Designing a nanobody against a glyoxalase-like domain protein

A tryptophan, the largest of the side chains, sits on one of the strands that form this site, among other aromatic rings and an arginine. The target is a glyoxalase-like domain protein from Alphaproteobacteria, possibly just one domain of it, and the binder is a 116-residue nanobody.

Target sequence: METPKTPLVKTLMSKSFQCSAVYPTLAVPNVLDTCNWYVDHLGFTIRFVWGEPPTHGAVLLDKACVHFWQGEPQLGANWLYFDVNDLDVVYARATTSRVNITRAPETYPWGMREFNAVDLNGYNIRFGQHMGSDG

Starting nanobody: QVQLVESGGGLVQPRGSLRLSCAASGFDVVDFYMSWYRQAPGKEREMVSTISPGDGKTNYSDSVKGRFTISRDNAKNTVYLHMNSLKPEDTAVYYCNAREGRFRPWGQGTQVTVSS

Backbone model:
Amino acid sequence: METPKTPLVKTLMSKSFQCSAVYPTLAVPNVLDTCNWYVDHLGFTIRFVWGEPPTHGAVLLDKACVHFWQGEPQLGANWLYFDVNDLDVVYARATTSRVNITRAPETYPWGMREFNAVDLNGYNIRFGQHMGSDG
Amino acid sequence: QVQLVESGGGLVQPRGSLRLSCAASGFDVVDFYMSWYRQAPGKEREMVSTISPGDGKTNYSDSVKGRFTISRDNAKNTVYLHMNSLKPEDTAVYYCNAREGRFRPWGQGTQVTVSS
């Protein structure tokens, strides 16, 4: 009976693949209207729009990409959470654009400053900024 | 609107060369996985080559390694397939494809025929 010399933990920490992205995809009644709302109200850019009339599209905020597929919205308790480096700038843009804000900016004990909003189709979105202590 | 248009196919002799082009509009080729596929009569469509977004790392099927080179020109928003040492088994319709998640537009294809 042989006893292993190497801890199993080191072997379990290894993986043989890379994951390059995740693309949350939301069903929306009108793909182009949804893309334009994110552009106009939150400063996203259109990454692509596909179909005539459009059935698939995507918007981009820096590296964060959200896809839209034409269909009935599936509303629920789920959130899209966007990490940003300056929450108050994003909040000011959202307020100026009259975005539906469901929770005003607040700094929480775990070190995040956050606000909550709802997009044109009723999907929950949240923005957060890490309020680090390296002052 | 997204569009992919392949060109540059034709009839070529064995050991000959061709350059295929895929002109894209409605998105930037540098931002997507761009690929060439091919389909010979009676066969399934198969991957030939791919180029990664950003850094442009390339991959090739075993059947074309060392003979084909994928490249892109970001200023022209165009992807190329440089085909050398062509063989009759390379005869197929060649398709350009972009990919991000479920977004997978295809071009209409360009015919390459290699005959003696």

All structures and binding effects here come from computation, and none is a laboratory measurement. Numbering runs sequentially along each chain rather than by an antibody scheme. Mutations are always in the nanobody, and each mutant is built from and compared with the current lead, the best design so far. The first lead is the starting nanobody, which cannot be placed reliably on the target.

1. Problem: What happens when D31N and F32L remove a charge and a ring from CDR1? Solution: The pair is predicted to be harmful and is dropped. Neither the mutant nor the starting design has a dependable position on the target, so contacts cannot explain the difference.

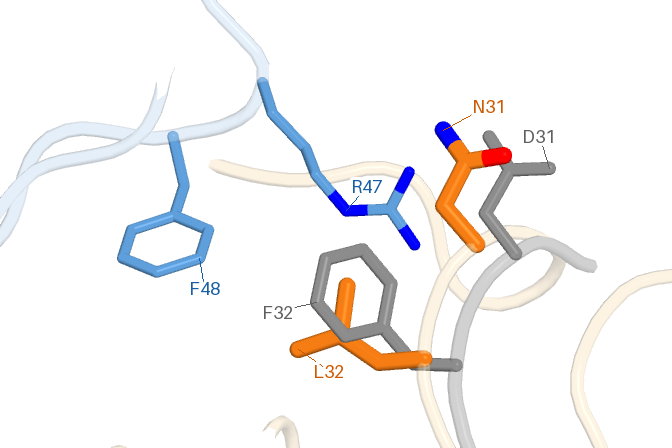
F32L and D31N near target R47 and F48, with old side chains in gray, new ones in orange and target residues in blue. Here and below, any dashes link polar atoms that lie close in one sampled model; some don't hold up in repeat predictions, and the text doesn't count them.

2. Problem: How does R102F, an aromatic ring in place of a positive charge in CDR3, affect the design? Solution: It is predicted to stabilize the complex, and the mutant becomes the current lead. A credible binding arrangement now appears, with F102 lying against target T25 and W69. That largely nonpolar patch probably suits a ring better than a charged group that prefers water.

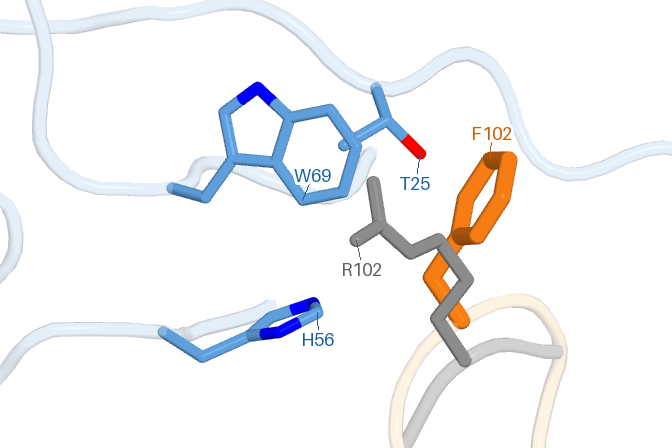
R102F with target T25, H56 and W69.

3. Problem: What comes of G101T, next door in CDR3? Solution: This mutation is predicted to be very harmful and is discarded. G101 only grazes target Y23, yet with threonine the nanobody has no reliable placement. There may be no room for a side chain, or the loop may need a backbone shape that glycine adopts most easily.

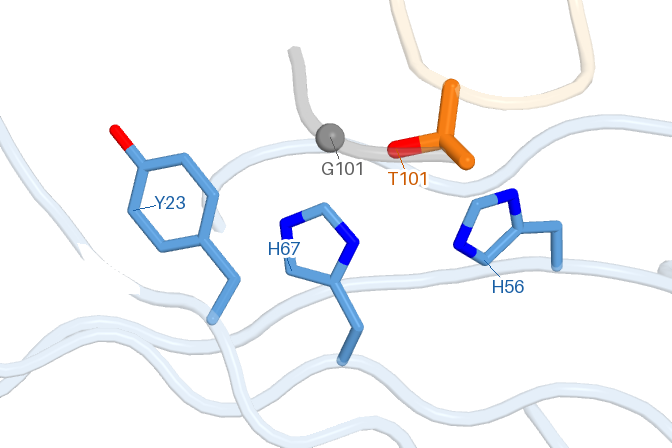
G101T with target Y23, H56 and H67.

4. Problem: How does the lead respond to F32E in CDR1 with P105F in CDR3? Solution: The two are predicted to destabilize the complex greatly, so the lead stands. F32 rests on target R47 and F48, and P105 on target W50, but the mutant has no trustworthy arrangement. Losing the ring at 32 or adding bulk at 105 could each be responsible.

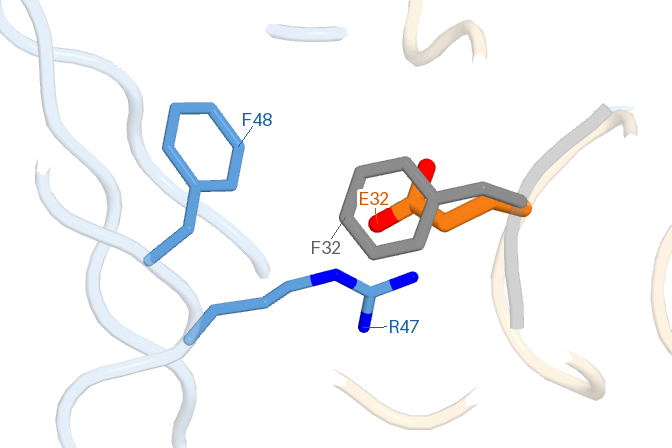
F32E with target R47 and F48.

5. Problem: What follows from enlarging two rings, with F27W in CDR1 and F103W in CDR3? Solution: The combination is predicted to be helpful and becomes the current lead. W27 reaches target W50, whereas F27 had no lasting contact. W103 meets the same target residues as F103 did (F48, W50 and H56), perhaps covering them more fully. Nanobody V2 gives up its backbone hydrogen bond with target V49 and its contact with W50, while nanobody Q3 settles against W50 and hydrogen-bonds to the backbone of target V49 and G51. This mutant alone cannot divide the credit between the tryptophans.

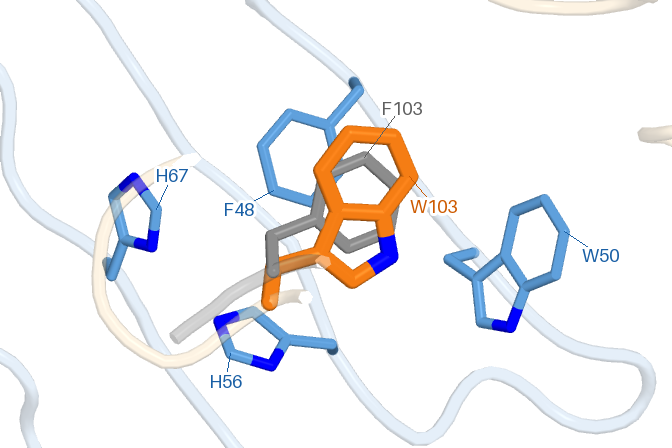
F103W with target F48, W50, H56 and H67.

6. Problem: What does V30E do by adding an acid to CDR1? Solution: It is predicted to be harmless but brings no clear gain, and the lead keeps valine. Neither side chain makes persistent contact with the target, which probably explains the indifference.

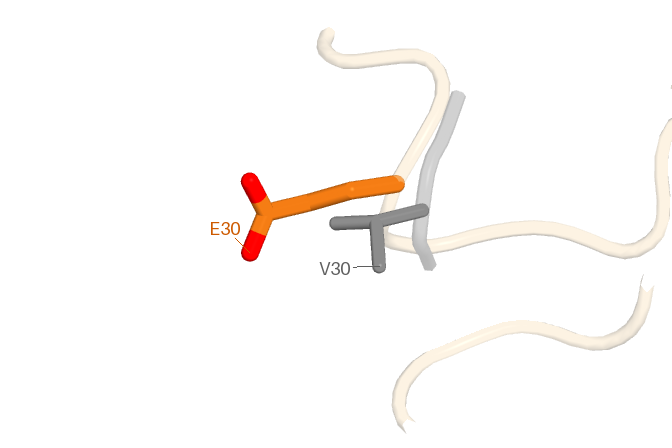
V30E, with no target residue near enough to be drawn.

7. Problem: What if F102W and W103F swap the CDR3 rings, alongside P105T? Solution: This set is predicted to be strongly harmful and is rejected. In the lead, F102 lies on target T25 and W69, W103 on F48, W50 and H56, and P105 on W50. The mutant cannot be positioned with confidence. The rings may not be interchangeable, although the threonine could also be at fault.

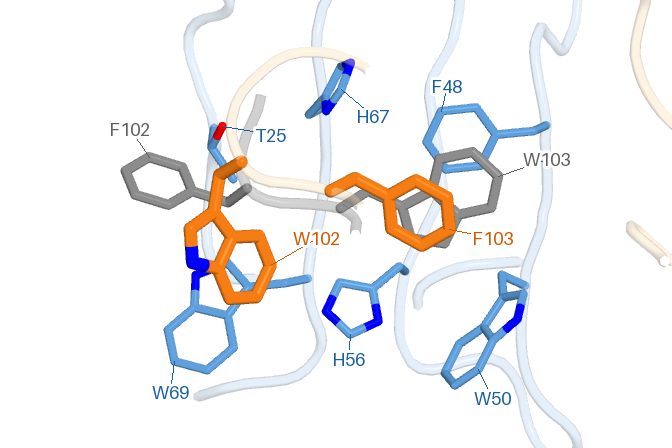
W103F and F102W with target T25, F48, W50, H56, H67 and W69.

8. Problem: How does a nonpolar side chain fare at 101, through G101L? Solution: Leucine is predicted to destabilize the complex severely, so glycine stays. The light touch on target Y23 gives way to an uncertain placement of the whole nanobody. Since polar threonine also fares badly, the obstacle is probably space or backbone shape rather than polarity.

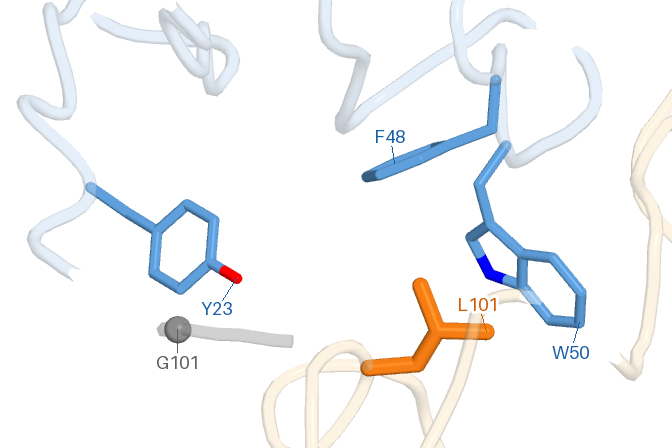
G101L laid onto the earlier design's pose, with target Y23, F48 and W50.

9. Problem: What is the effect of W103F by itself? Solution: The reversal is predicted to be harmful, and W103 is retained. F103 still meets target F48, W50 and H56, but nanobody Q3 loses its hydrogen bonds to the backbone of target V49 and G51, and nanobody L4 leaves target W50. This isolates a contribution from W103, whose broader ring may seat the nanobody so that its N-terminus also fits.

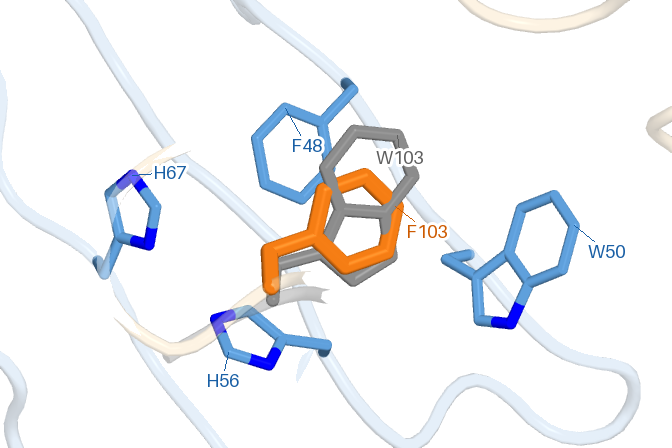
W103F with target F48, W50, H56 and H67.

10. Problem: Where do G101W, F102I and P105W, all in CDR3, take the design? Solution: Together they are predicted to be very harmful, and none is kept. No dependable arrangement replaces the lead's contacts with target Y23, T25, W69 and W50 at these positions. Losing G101 might be enough, given the single mutants, so little is learned about the other two changes.

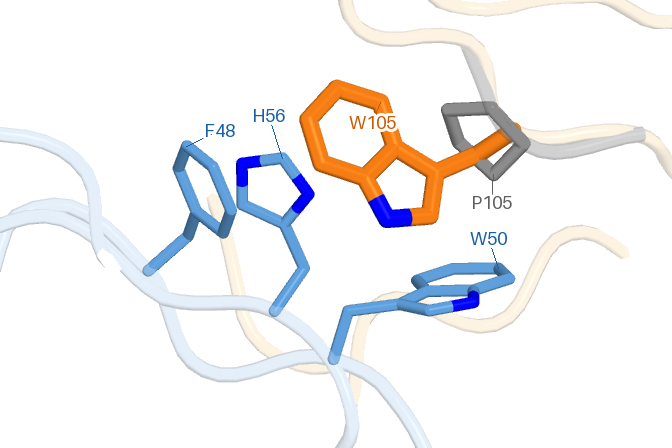
P105W laid onto the earlier design's pose, with target F48, W50 and H56.

11. Problem: What about the aliphatic set G101L, F102M and P105L? Solution: A large destabilization of the complex is predicted, leaving the lead unchanged. The mutant cannot be placed reliably, so there is no sign that M102 takes over on target T25 and W69, or L105 on W50. G101L has this effect alone, and its companions do not rescue it.

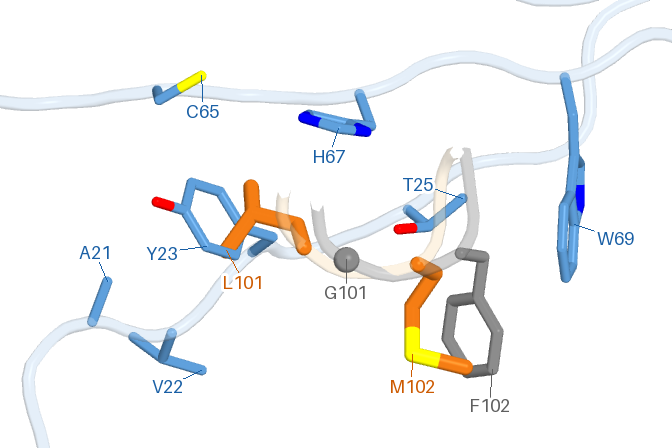
F102M and G101L laid onto the earlier design's pose, with target A21, V22, Y23, T25, C65, H67 and W69.

12. Problem: What results from F32Q, F102I and W103Y together? Solution: The trio is predicted to be highly harmful and is set aside. It alters the rings that cover target R47 and F48 (F32), T25 and W69 (F102), and F48, W50 and H56 (W103), and no credible arrangement survives. Reduced aromatic surface is a plausible cause, but no one mutation can be blamed.

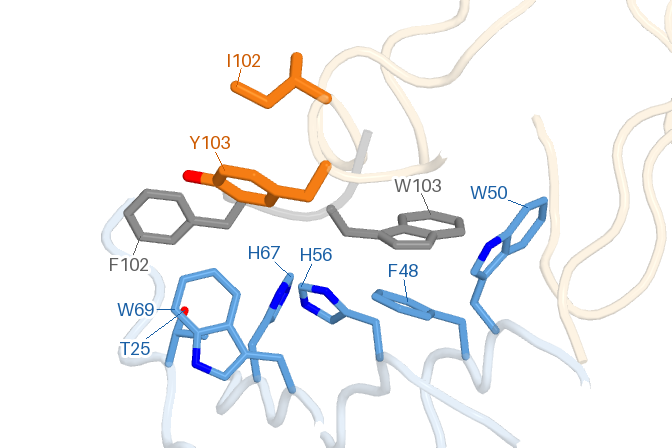
W103Y and F102I laid onto the earlier design's pose, with target T25, F48, W50, H56, H67 and W69.

13. Problem: What happens when F102G removes that side chain altogether? Solution: The mutation is predicted to destabilize the complex, so F102 remains. The nanobody still has a recognizable position, but G102 makes no lasting contact where the ring lay on target T25 and W69. Phenylalanine therefore seems to contribute packing of its own, beyond replacing the original arginine.

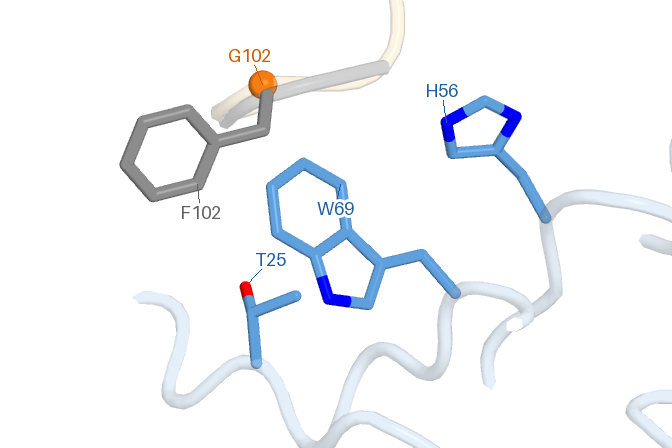
F102G with target T25, H56 and W69.

14. Problem: How do W27L, G101W and P105F act in combination? Solution: They are predicted to be severely harmful and are not carried forward. In the lead, W27 and P105 both lean on target W50 and G101 brushes Y23, while the mutant's placement is uncertain. A large residue at 101 is again the likeliest cause, though it is not isolated here.

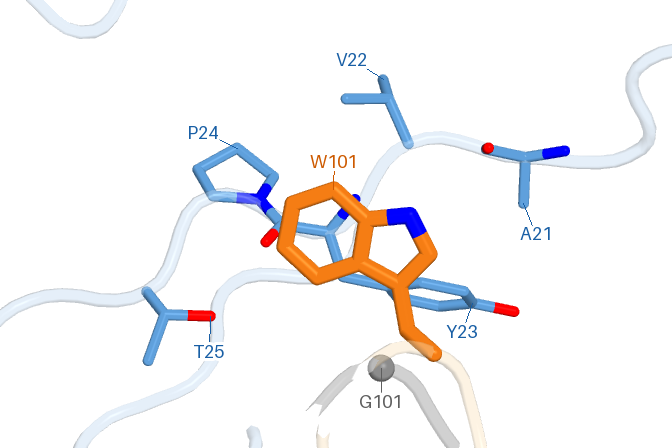
G101W laid onto the earlier design's pose, with target A21, V22, Y23, P24 and T25.

15. Problem: What do W27F, P105G and the CDR2 mutation K57S do together? Solution: This mutant is predicted to be helpful and takes over as the current lead. Position 27 leaves target W50 to skim R47 and F48, and G105 touches W50 only faintly. Neither K57 nor S57 holds a contact. Nanobody Q3 loses its contacts with target V49, W50 and G51, but nanobody V2 regains its backbone hydrogen bond with V49, and nanobody Q1 hydrogen-bonds to target E52 and the backbone of G51. Less bulk around W50 may let the N-terminus settle better, although the three mutations cannot be separated.

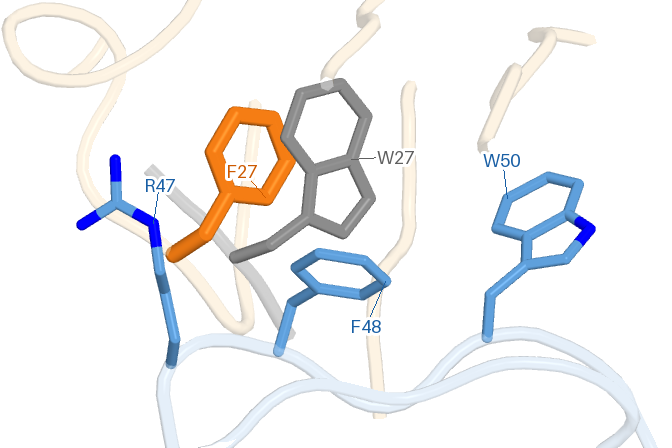
W27F with target R47, F48 and W50.

16. Problem: What is the outcome of G26Y and F27H in CDR1 with E100Q in CDR3? Solution: These mutations are predicted to destabilize the complex greatly and are not adopted. E100 forms a salt bridge with target R47, hydrogen-bonds to Y23 and H67, and lies against all three. Neutral Q100 keeps the packing and hydrogen-bonds to R47 and H67, but loses the salt bridge and the bond to Y23. Positions 26 and 27 still graze R47 but no longer reach target F48, which nanobody V2 now meets. Nanobody D31 trades its backbone hydrogen bond to R47 for a salt bridge. The lost charge at 100 is a plausible cause, but the CDR1 changes may share the blame.

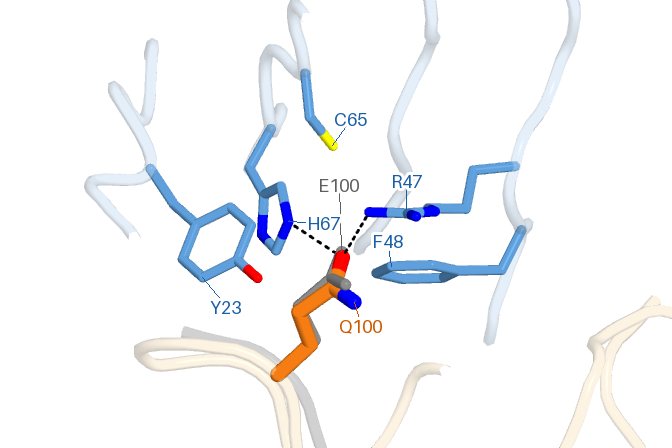
E100Q with target Y23, R47, F48, C65 and H67.

The best design overall is mutant 15, which differs from the start by K57S, R102F, F103W and P105G. It is predicted to bind far better than the starting nanobody, with moderate confidence in the modelled interface.

Final nanobody: QVQLVESGGGLVQPRGSLRLSCAASGFDVVDFYMSWYRQAPGKEREMVSTISPGDGSTNYSDSVKGRFTISRDNAKNTVYLHMNSLKPEDTAVYYCNAREGFWRGWGQGTQVTVSS

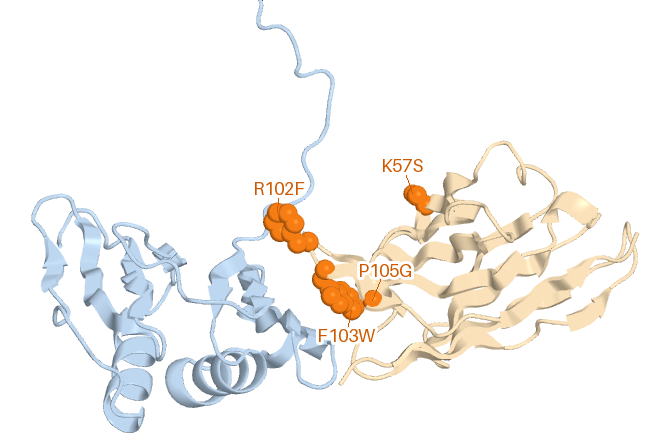
The whole final complex, with the target in pale blue, the nanobody in pale orange and side chains that differ from the start as orange spheres.

For this target, the predictions favor a CDR3 that sets aromatic rings against an aromatic surface. Single mutants give the firmest support to tryptophan at 103 against target F48, W50 and H56, phenylalanine at 102 against target T25 and W69, and glycine at 101. They also appear to favor an acid at 100 for target R47, Y23 and H67, and phenylalanine at 32 on R47 and F48, though these positions change only in combinations. The modelled interface is completed by the backbone of nanobody D31, bonded to target R47, and by nanobody Q1 and V2 along target V49 to E52. The predictions argue against adding a side chain at 101, putting arginine or glycine at 102, or shrinking the ring at 103. Bulk at 105 is suspect but never tested alone, while position 30 tolerates either valine or glutamate.